Designing a minibinder for Mmar10_3014

A tryptophan juts from a helix of Mmar10_3014, a UPF0102 protein from Maricaulis maris, amid greasy side chains fringed with arginines. Our 93-residue helical minibinder lies across this patch. Every complex here is a computer model, and every outcome a prediction drawn from it.

The target: MTRARRQAEARGRWAEWLAMAWLVAKGYRLLDHRARTAAGEIDLVARRGEYLVFIEVKARATRAEALDSIGPRQRGRITRAASIWRAPRSSLHHLHLRYDLVLVVPGRWPQHRRAAWVPGDSARDLL

The starting binder: DVIDYYEELLLNGNMDEEVMEELGEEMERYVRAMRRLEAEEEEGSEELRREARRISREARRLAFIMFYYYFYFMGGEFPFLEEEFEEEEEEEQ

Co-folded model of the target and the binder:
């Protein structure tokens, strides 16, 4: 009973809300959720200190599955979407950009992976 | 106050799955409010900075309540965070 309930609650909508709560508890200021751009959707946008942070949230049954769900093409798309999102927000242009991952696995605290990738970190992109 | 209401529900043991959904919607309201404040110029208004701090404090209270409800529905204790043993603020530097 409780295992099935926990699994259902960790998927989809609960995962993103829990990631938001986790980041807020860590002192992040959330600026957008499910931000749509011409290049795609960004799960979360946040600010922390001198960083503007674009966050992908992955909810899976295991940590390994969550890590396998984010590849070079998805990373490239999020990076392009971030550029589009940021462009009209000139007050944020002085911030350093960072791309994070939040893993939500049932029975565990959300796992926040800071600087999960750098633009051009894939074998095909140097920027 | 909305956060006081959810704290009272928690303290009285009123554990309802719908409450978690309501808490999620409150977190969405926080995001919209903070986005609006960030879009407004920071120069020239101490009132806006004070409001941003107030909203941030409320969001942290909300986040704590959401985690308590989450672990209630998971049927367990708070896990030890051995995998994430580094301080967040130090990693932000």
């Amino acid at each position: 009973m409780t295992r099935a309930r926990r699994q259902a609650e960790a998927r989809g909508r609960w995962a993103e809300w829990l990631a938001m709560a986790w980041l807020v508890a860590k002192g992040y200021r959330l600026l957008d959720h499910r931000a749509r751009t011409a290049a795609g959707e960004i799960d979360l946008v946040a600010r922390r200190g001198e960083y503007l942070v674009f966050i992908e949230v992955k909810a899976r049954a295991t940590r390994a599955e969550a890590l396998d769900s984010i590849g070079p093409r998805q990373r490239g798309r999020i990076t392009r979407a971030a550029s589009i999102w940021r462009a009209p927000r000139s007050s944020l242009h002085h911030l350093h950009l960072r791309y994070d991952l939040v893993l939500v696995v049932p029975g565990r605290w959300p796992q926040h992976r800071r600087a999960a990738w750098v633009p051009g970190d894939s074998a095909r992109d140097l920027l | 106050d909305v956060i006081d209401y959810y704290e009272e529900l928690l303290l009285n043991g009123n554990m309802d799955e719908e409450v978690m959904e309501e808490l999620g919607e409150e977190m969405e309201r926080y995001v919209r409010a903070m986005r609006r404040l960030e879009a407004e110029e920071e120069e020239g208004s101490e009132e806006l900075r004070r409001e941003a701090r107030r909203i941030s404090r409320e969001a942290r209270r909300l986040a704590f309540i959401m985690f308590y409800y989450y672990f209630y529905f998971m049927g367990g204790e708070f896990p030890f965070l051995e995998e994430e043993f580094e301080e967040e603020e130090e990693e932000e530097q």

Each replacement is made in the binder's parent sequence, the best design so far.

1. Glutamine goes in place of Glu17, proline in place of Glu25 and isoleucine in place of Glu38. On the target, Glu17 touches Trp14, Glu25 grazes Trp17 and Glu38 pairs with Arg29 and Arg47. The variant is predicted to associate about as readily as the parent, which stays. Ile38 meets the target's Leu31 and Trp85, perhaps offsetting the lost salt bridges.

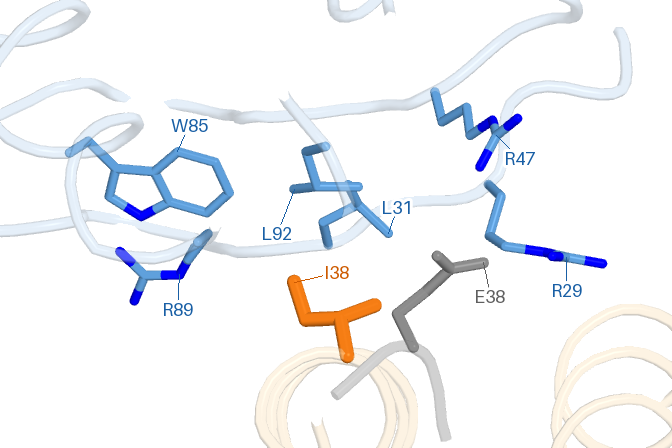
Isoleucine in place of Glu38 near the target's Arg29, Leu31 and Arg47, with the old side chain gray, the new orange and target residues blue. These views use one predicted model apiece and draw its polar contacts as dashes; the discussion ignores those that don't recur across predictions.

2. Next come lysine in place of Arg60, which rests on the target's Val24, and methionine in place of Leu81, which brushes its Trp109. The pair is a neutral change for predicted binding. Lysine, similarly long and positive, keeps the Val24 contact, while Met81 finds the target's Pro106.

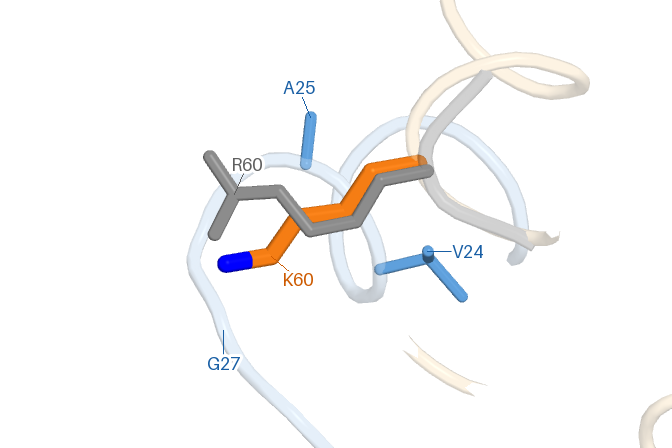
Lysine in place of Arg60 near the target's Val24 and Ala25.

3. This variant has leucine in place of both Val31 and Met66, and phenylalanine in place of Tyr70. Respectively, these touch the target's Leu30 and Asp32, Trp17 and Ala21, and Leu18. Variant versus parent: modelled binding is far weaker. Leu31 reaches further, but the binder shifts and its Glu28 loses the target's His33, suggesting crowding.

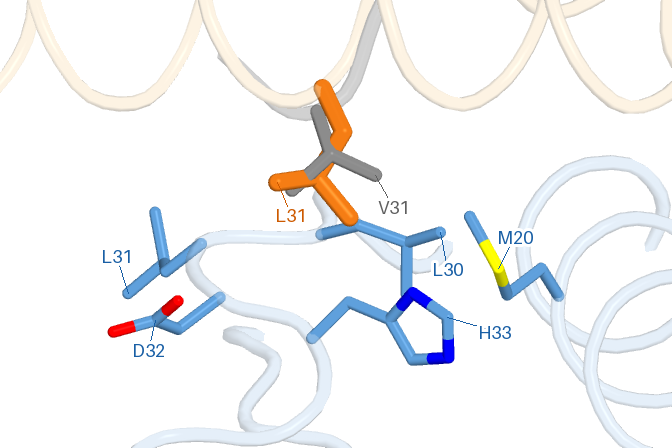
Leucine in place of Val31 near the target's Met20, Leu30 and His33.

4. Phenylalanine goes in place of Met20 and Glu89, and isoleucine in place of Tyr70. Met20 touches the target's Trp14 and Leu18, Tyr70 its Leu18, and Glu89 skims its Arg48. Predicted association is about as ready as before. Phe20 keeps Trp14 and Ile70 keeps Leu18, so other greasy shapes seem tolerable here.

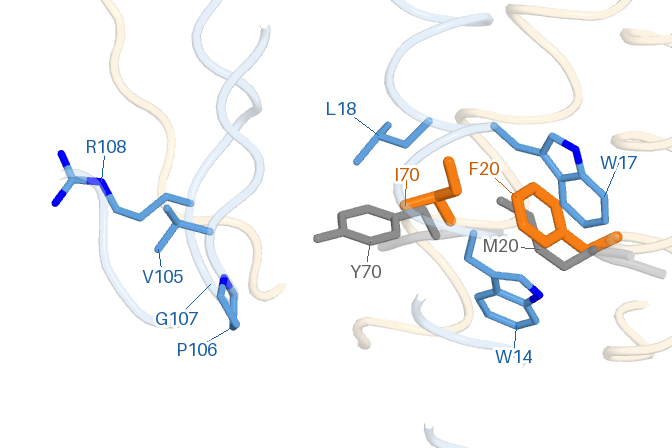
Phenylalanine in place of Met20 and isoleucine in place of Tyr70 near the target's Trp14 and Leu18.

5. Here alanine stands in place of Gly24, valine in place of Ala63 and arginine in place of Glu92. Ala63 nestles against the target's Ala21 and Val24, while Gly24 grazes its Trp17 and Glu92 its Arg48. Together they are a setback for predicted binding. The binder moves, and its Glu28 and Tyr30 lose hydrogen bonds, possibly because the added bulk needs room.

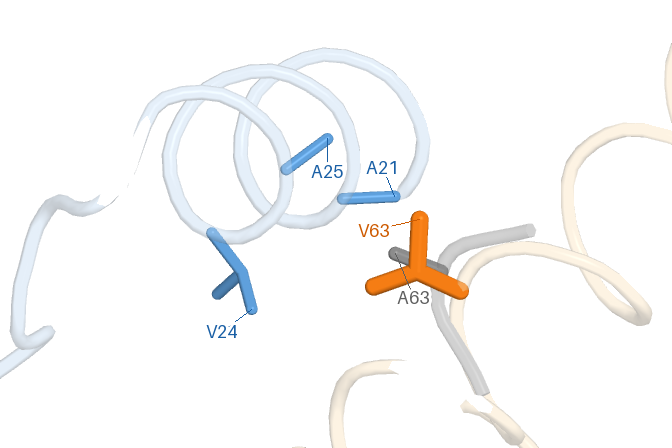
Valine in place of Ala63 near the target's Ala21 and Val24.

6. We have arginine in place of Val31, glutamine in place of Glu42 and threonine in place of Ala59. Val31 sits on the target's Leu30 and Asp32, Ala59 brushes its Val24, and Glu42 has no lasting partner. Against the parent, computed binding is much weaker. Arg31 turns to the target's Met20 and His33, making no salt bridge with Asp32; it may be too long for this spot.

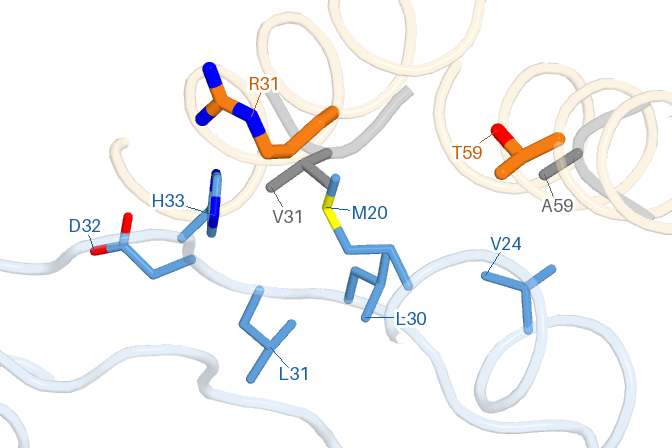
Arginine in place of Val31 and threonine in place of Ala59 near the target's Val24, Leu30 and Asp32.

7. Alanine goes in place of Glu87, leucine in place of Glu88 and aspartate in place of Glu91. The first two glutamates skim the target's Arg114; the third has no regular contact. The variant is predicted to associate more readily and becomes the parent sequence. Leu88 covers the target's Trp22, and Asp91's backbone hydrogen-bonds to Arg114. Burying a greasy ring plausibly helps, though no replacement is tested alone.

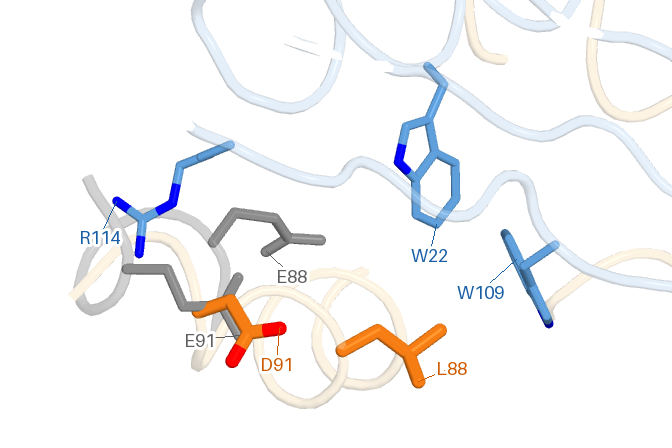
Leucine in place of Glu88 and aspartate in place of Glu91 near the target's Trp22 and Arg114, with the old binder overlaid on the new pose.

8. Next are glutamate in place of Gly24, histidine in place of Val31 and methionine in place of Phe71. On the target, Gly24 grazes Trp17, Val31 meets Leu30 and Asp32, and Phe71 touches Trp109. Predicted binding suffers a setback. Glu24 takes over the target's Arg13 from the binder's Glu21, and His31 holds only Leu30. Again, a larger residue at 31 may fit poorly.

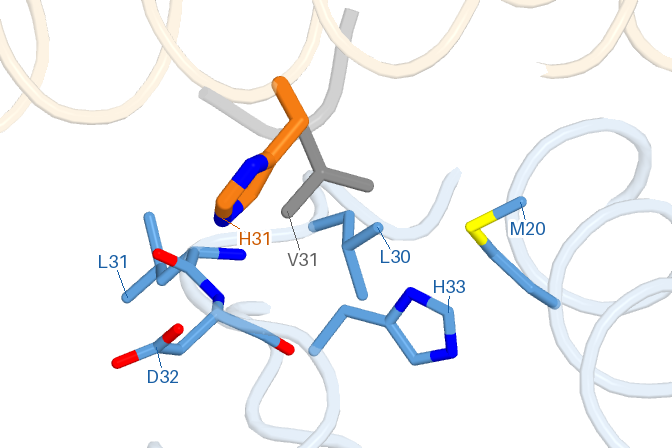
Histidine in place of Val31 near the target's Leu30 and Asp32.

9. Aspartate goes in place of Glu21, which pairs with the target's Arg13, and Glu38, which pairs with its Arg29 and Arg47. Variant and parent are expected to bind about the same, so the parent stays. The salt bridges survive, suggesting that flexible arginines can accommodate a shorter acid.

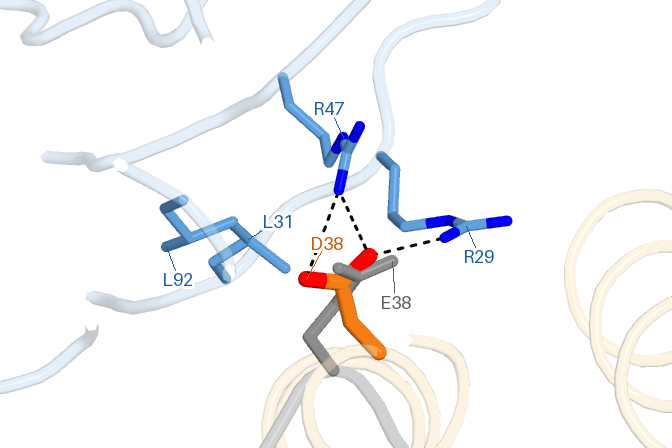
Aspartate in place of Glu38 near the target's Arg29 and Arg47.

10. This variant carries glutamate in place of Met27, serine in place of Ala52 and phenylalanine in place of Tyr70. Met27 lies on the target's Met20, Ala21 and Val24, Ala52 brushes its Arg29, and Tyr70 touches its Trp14 and Leu18. Predicted association is far poorer. Glu27 loses Val24 and Phe70 loses Trp14, although Ser52 hydrogen-bonds to Arg29. Burying a charge in a greasy patch is a likely cost.

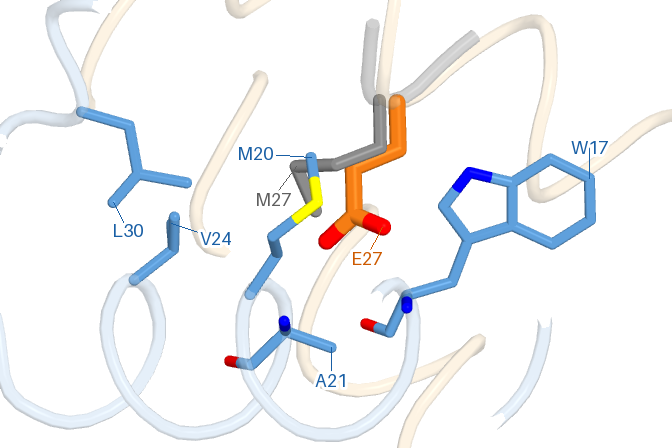
Glutamate in place of Met27 near the target's Met20, Ala21 and Val24.

11. Now aspartate stands in place of Glu28, which hydrogen-bonds to the target's Trp17 and His33, and valine in place of Glu89, which leans on its Lys26. The change is neutral for modelled binding. Asp28 preserves those bonds, so the acid group probably matters more than its reach.

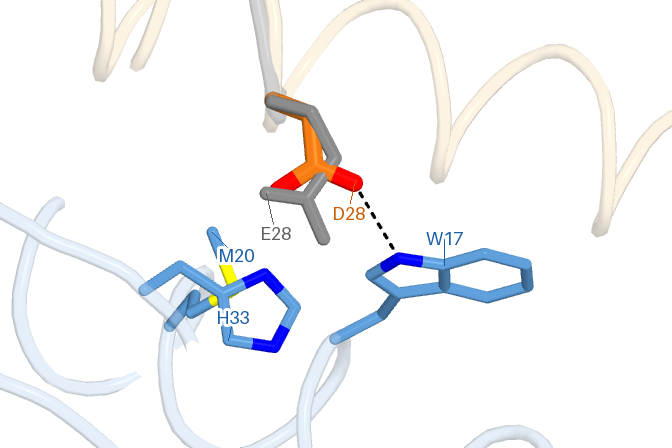
Aspartate in place of Glu28 near the target's Trp17 and His33.

12. Glutamine goes in place of Met34, alanine in place of Met74 and glutamate in place of Leu88. On the target, Met34 touches Arg29, Met74 skims Arg11, Pro106 and Gly107, and Leu88 covers Trp22. Compared with the parent, predicted binding is weaker. Gln34 keeps its contact, but Glu88 lets go, supporting a role for leucine against Trp22.

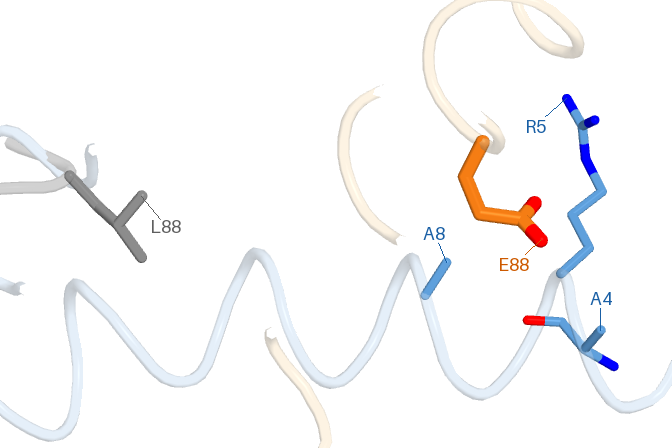
Glutamate in place of Leu88 with the target's Ala4, Arg5 and Ala8, and the old binder overlaid on the new pose.

13. Here tyrosine is in place of Glu17, which grazes the target's Trp14, and glutamate in place of Asp91, whose backbone bonds to its Arg114. The variant is predicted to associate less readily. Tyr17 reaches the target's Arg6, while Glu91 loses Arg114. That loss may matter, but new salt bridges elsewhere cloud the explanation.

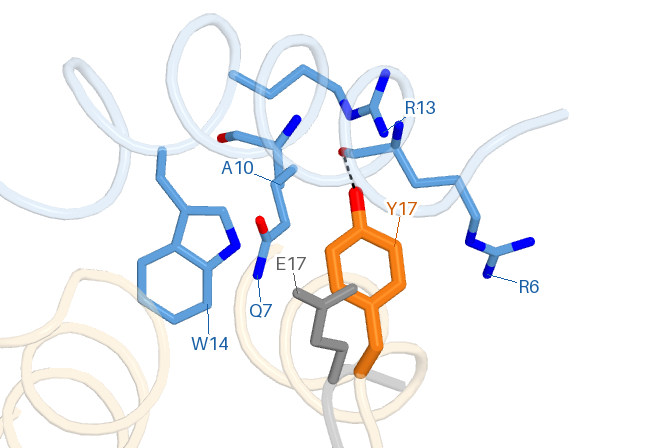
Tyrosine in place of Glu17 near the target's Arg6 and Trp14.

14. We have tyrosine in place of Ser56, which brushes the target's Arg29, and isoleucine in place of Met74, which skims its Arg11, Pro106 and Gly107. The pair sets predicted binding back. Tyr56 gains hydrogen bonds to the target's backbone, while Ile74 grazes only Gly107. As with alanine there, methionine's reach may be missed.

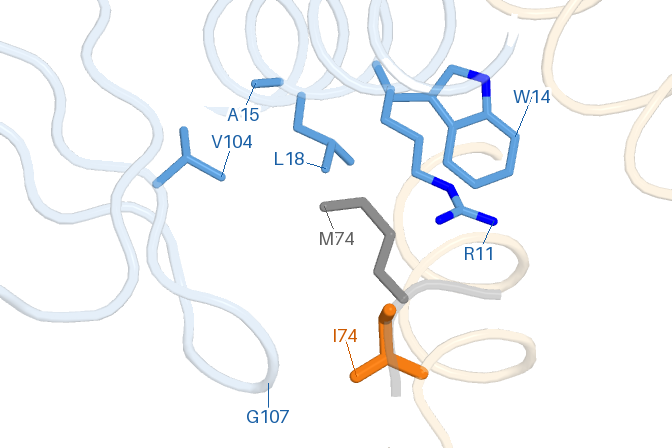
Isoleucine in place of Met74 near the target's Arg11 and Gly107.

15. Glutamate goes in place of Arg49, which has no lasting partner, and histidine in place of Phe71, which touches the target's Trp109. Variant versus parent: computed binding is tighter, and both replacements carry forward. Glu49 forms a salt bridge with the target's Arg29. His71 leaves Trp109, and the binder's Tyr70 settles against it. Either the charge reversal or this repacking could be responsible.

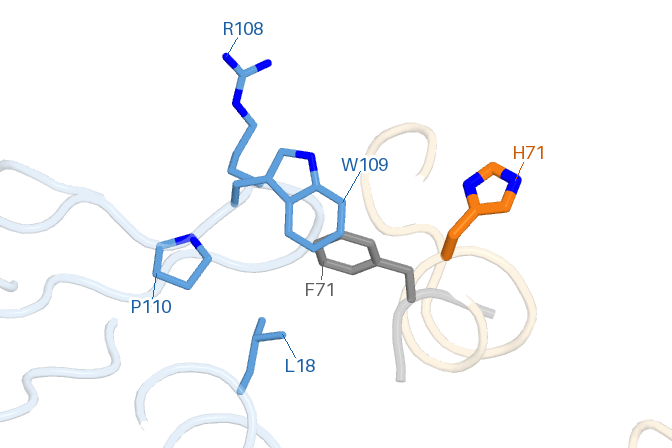
Histidine in place of Phe71 near the target's Leu18 and Trp109.

16. Proline goes in place of Glu17, phenylalanine in place of Met20 and valine in place of Glu84. Glu17 grazes the target's Gln7, Met20 rests on its Trp14, and Glu84 has no regular contact. Predicted association matches the parent's. Phe20 adds the target's Trp17 and Val84 finds its Trp109, but Met20's backbone hydrogen bond is gone, perhaps evening things out.

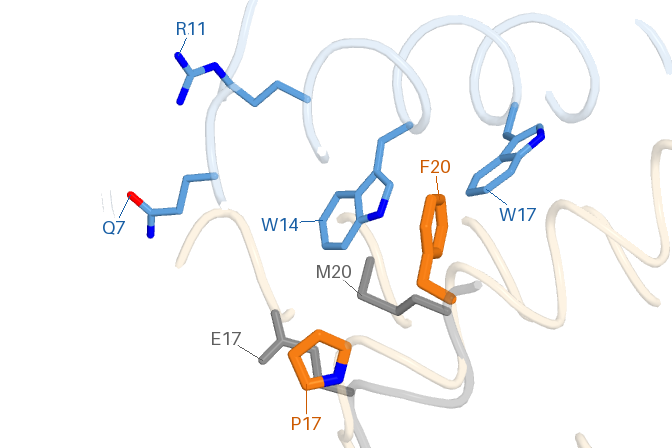
Phenylalanine in place of Met20 and proline in place of Glu17 near the target's Trp14 and Trp17.

The best design is variant 15, with Glu49, His71, Ala87, Leu88 and Asp91. It is predicted to bind better than the start, through a confidently modelled interface.

Its sequence: DVIDYYEELLLNGNMDEEVMEELGEEMERYVRAMRRLEAEEEEGSEELEREARRISREARRLAFIMFYYYHYFMGGEFPFLEEEFEALEEDEQ

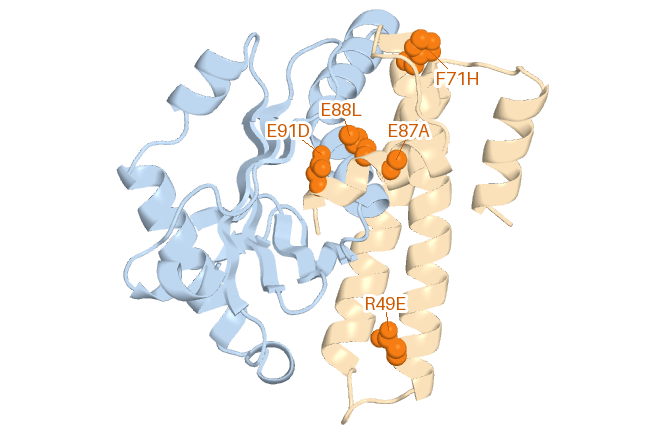
The final complex, with the target pale blue, the binder pale orange and side chains that differ from the start as orange spheres.

The predictions favor a greasy core: the binder's Met27, Met66, Phe67 and Tyr70 over the target helix running from Trp14 to Ala25, with Met74 at the edge and Leu88 on the target's Trp22. They favor compact residues at binder positions 31 and 63. Around the rim they favor acids, with the binder's Glu21, Glu28, Glu38 and Glu49 facing the target's Arg13, Trp17 and His33, Arg47, and Arg29, respectively. Aspartate also serves at 21, 28 and 38.

The models suggest avoiding bulk at binder position 31, charge at 27 or 88, and shorter side chains at 74. Phenylalanine at 70 also appears only in much poorer variants, although isoleucine is tolerated. Since replacements always come in groups, each of these preferences remains an inference.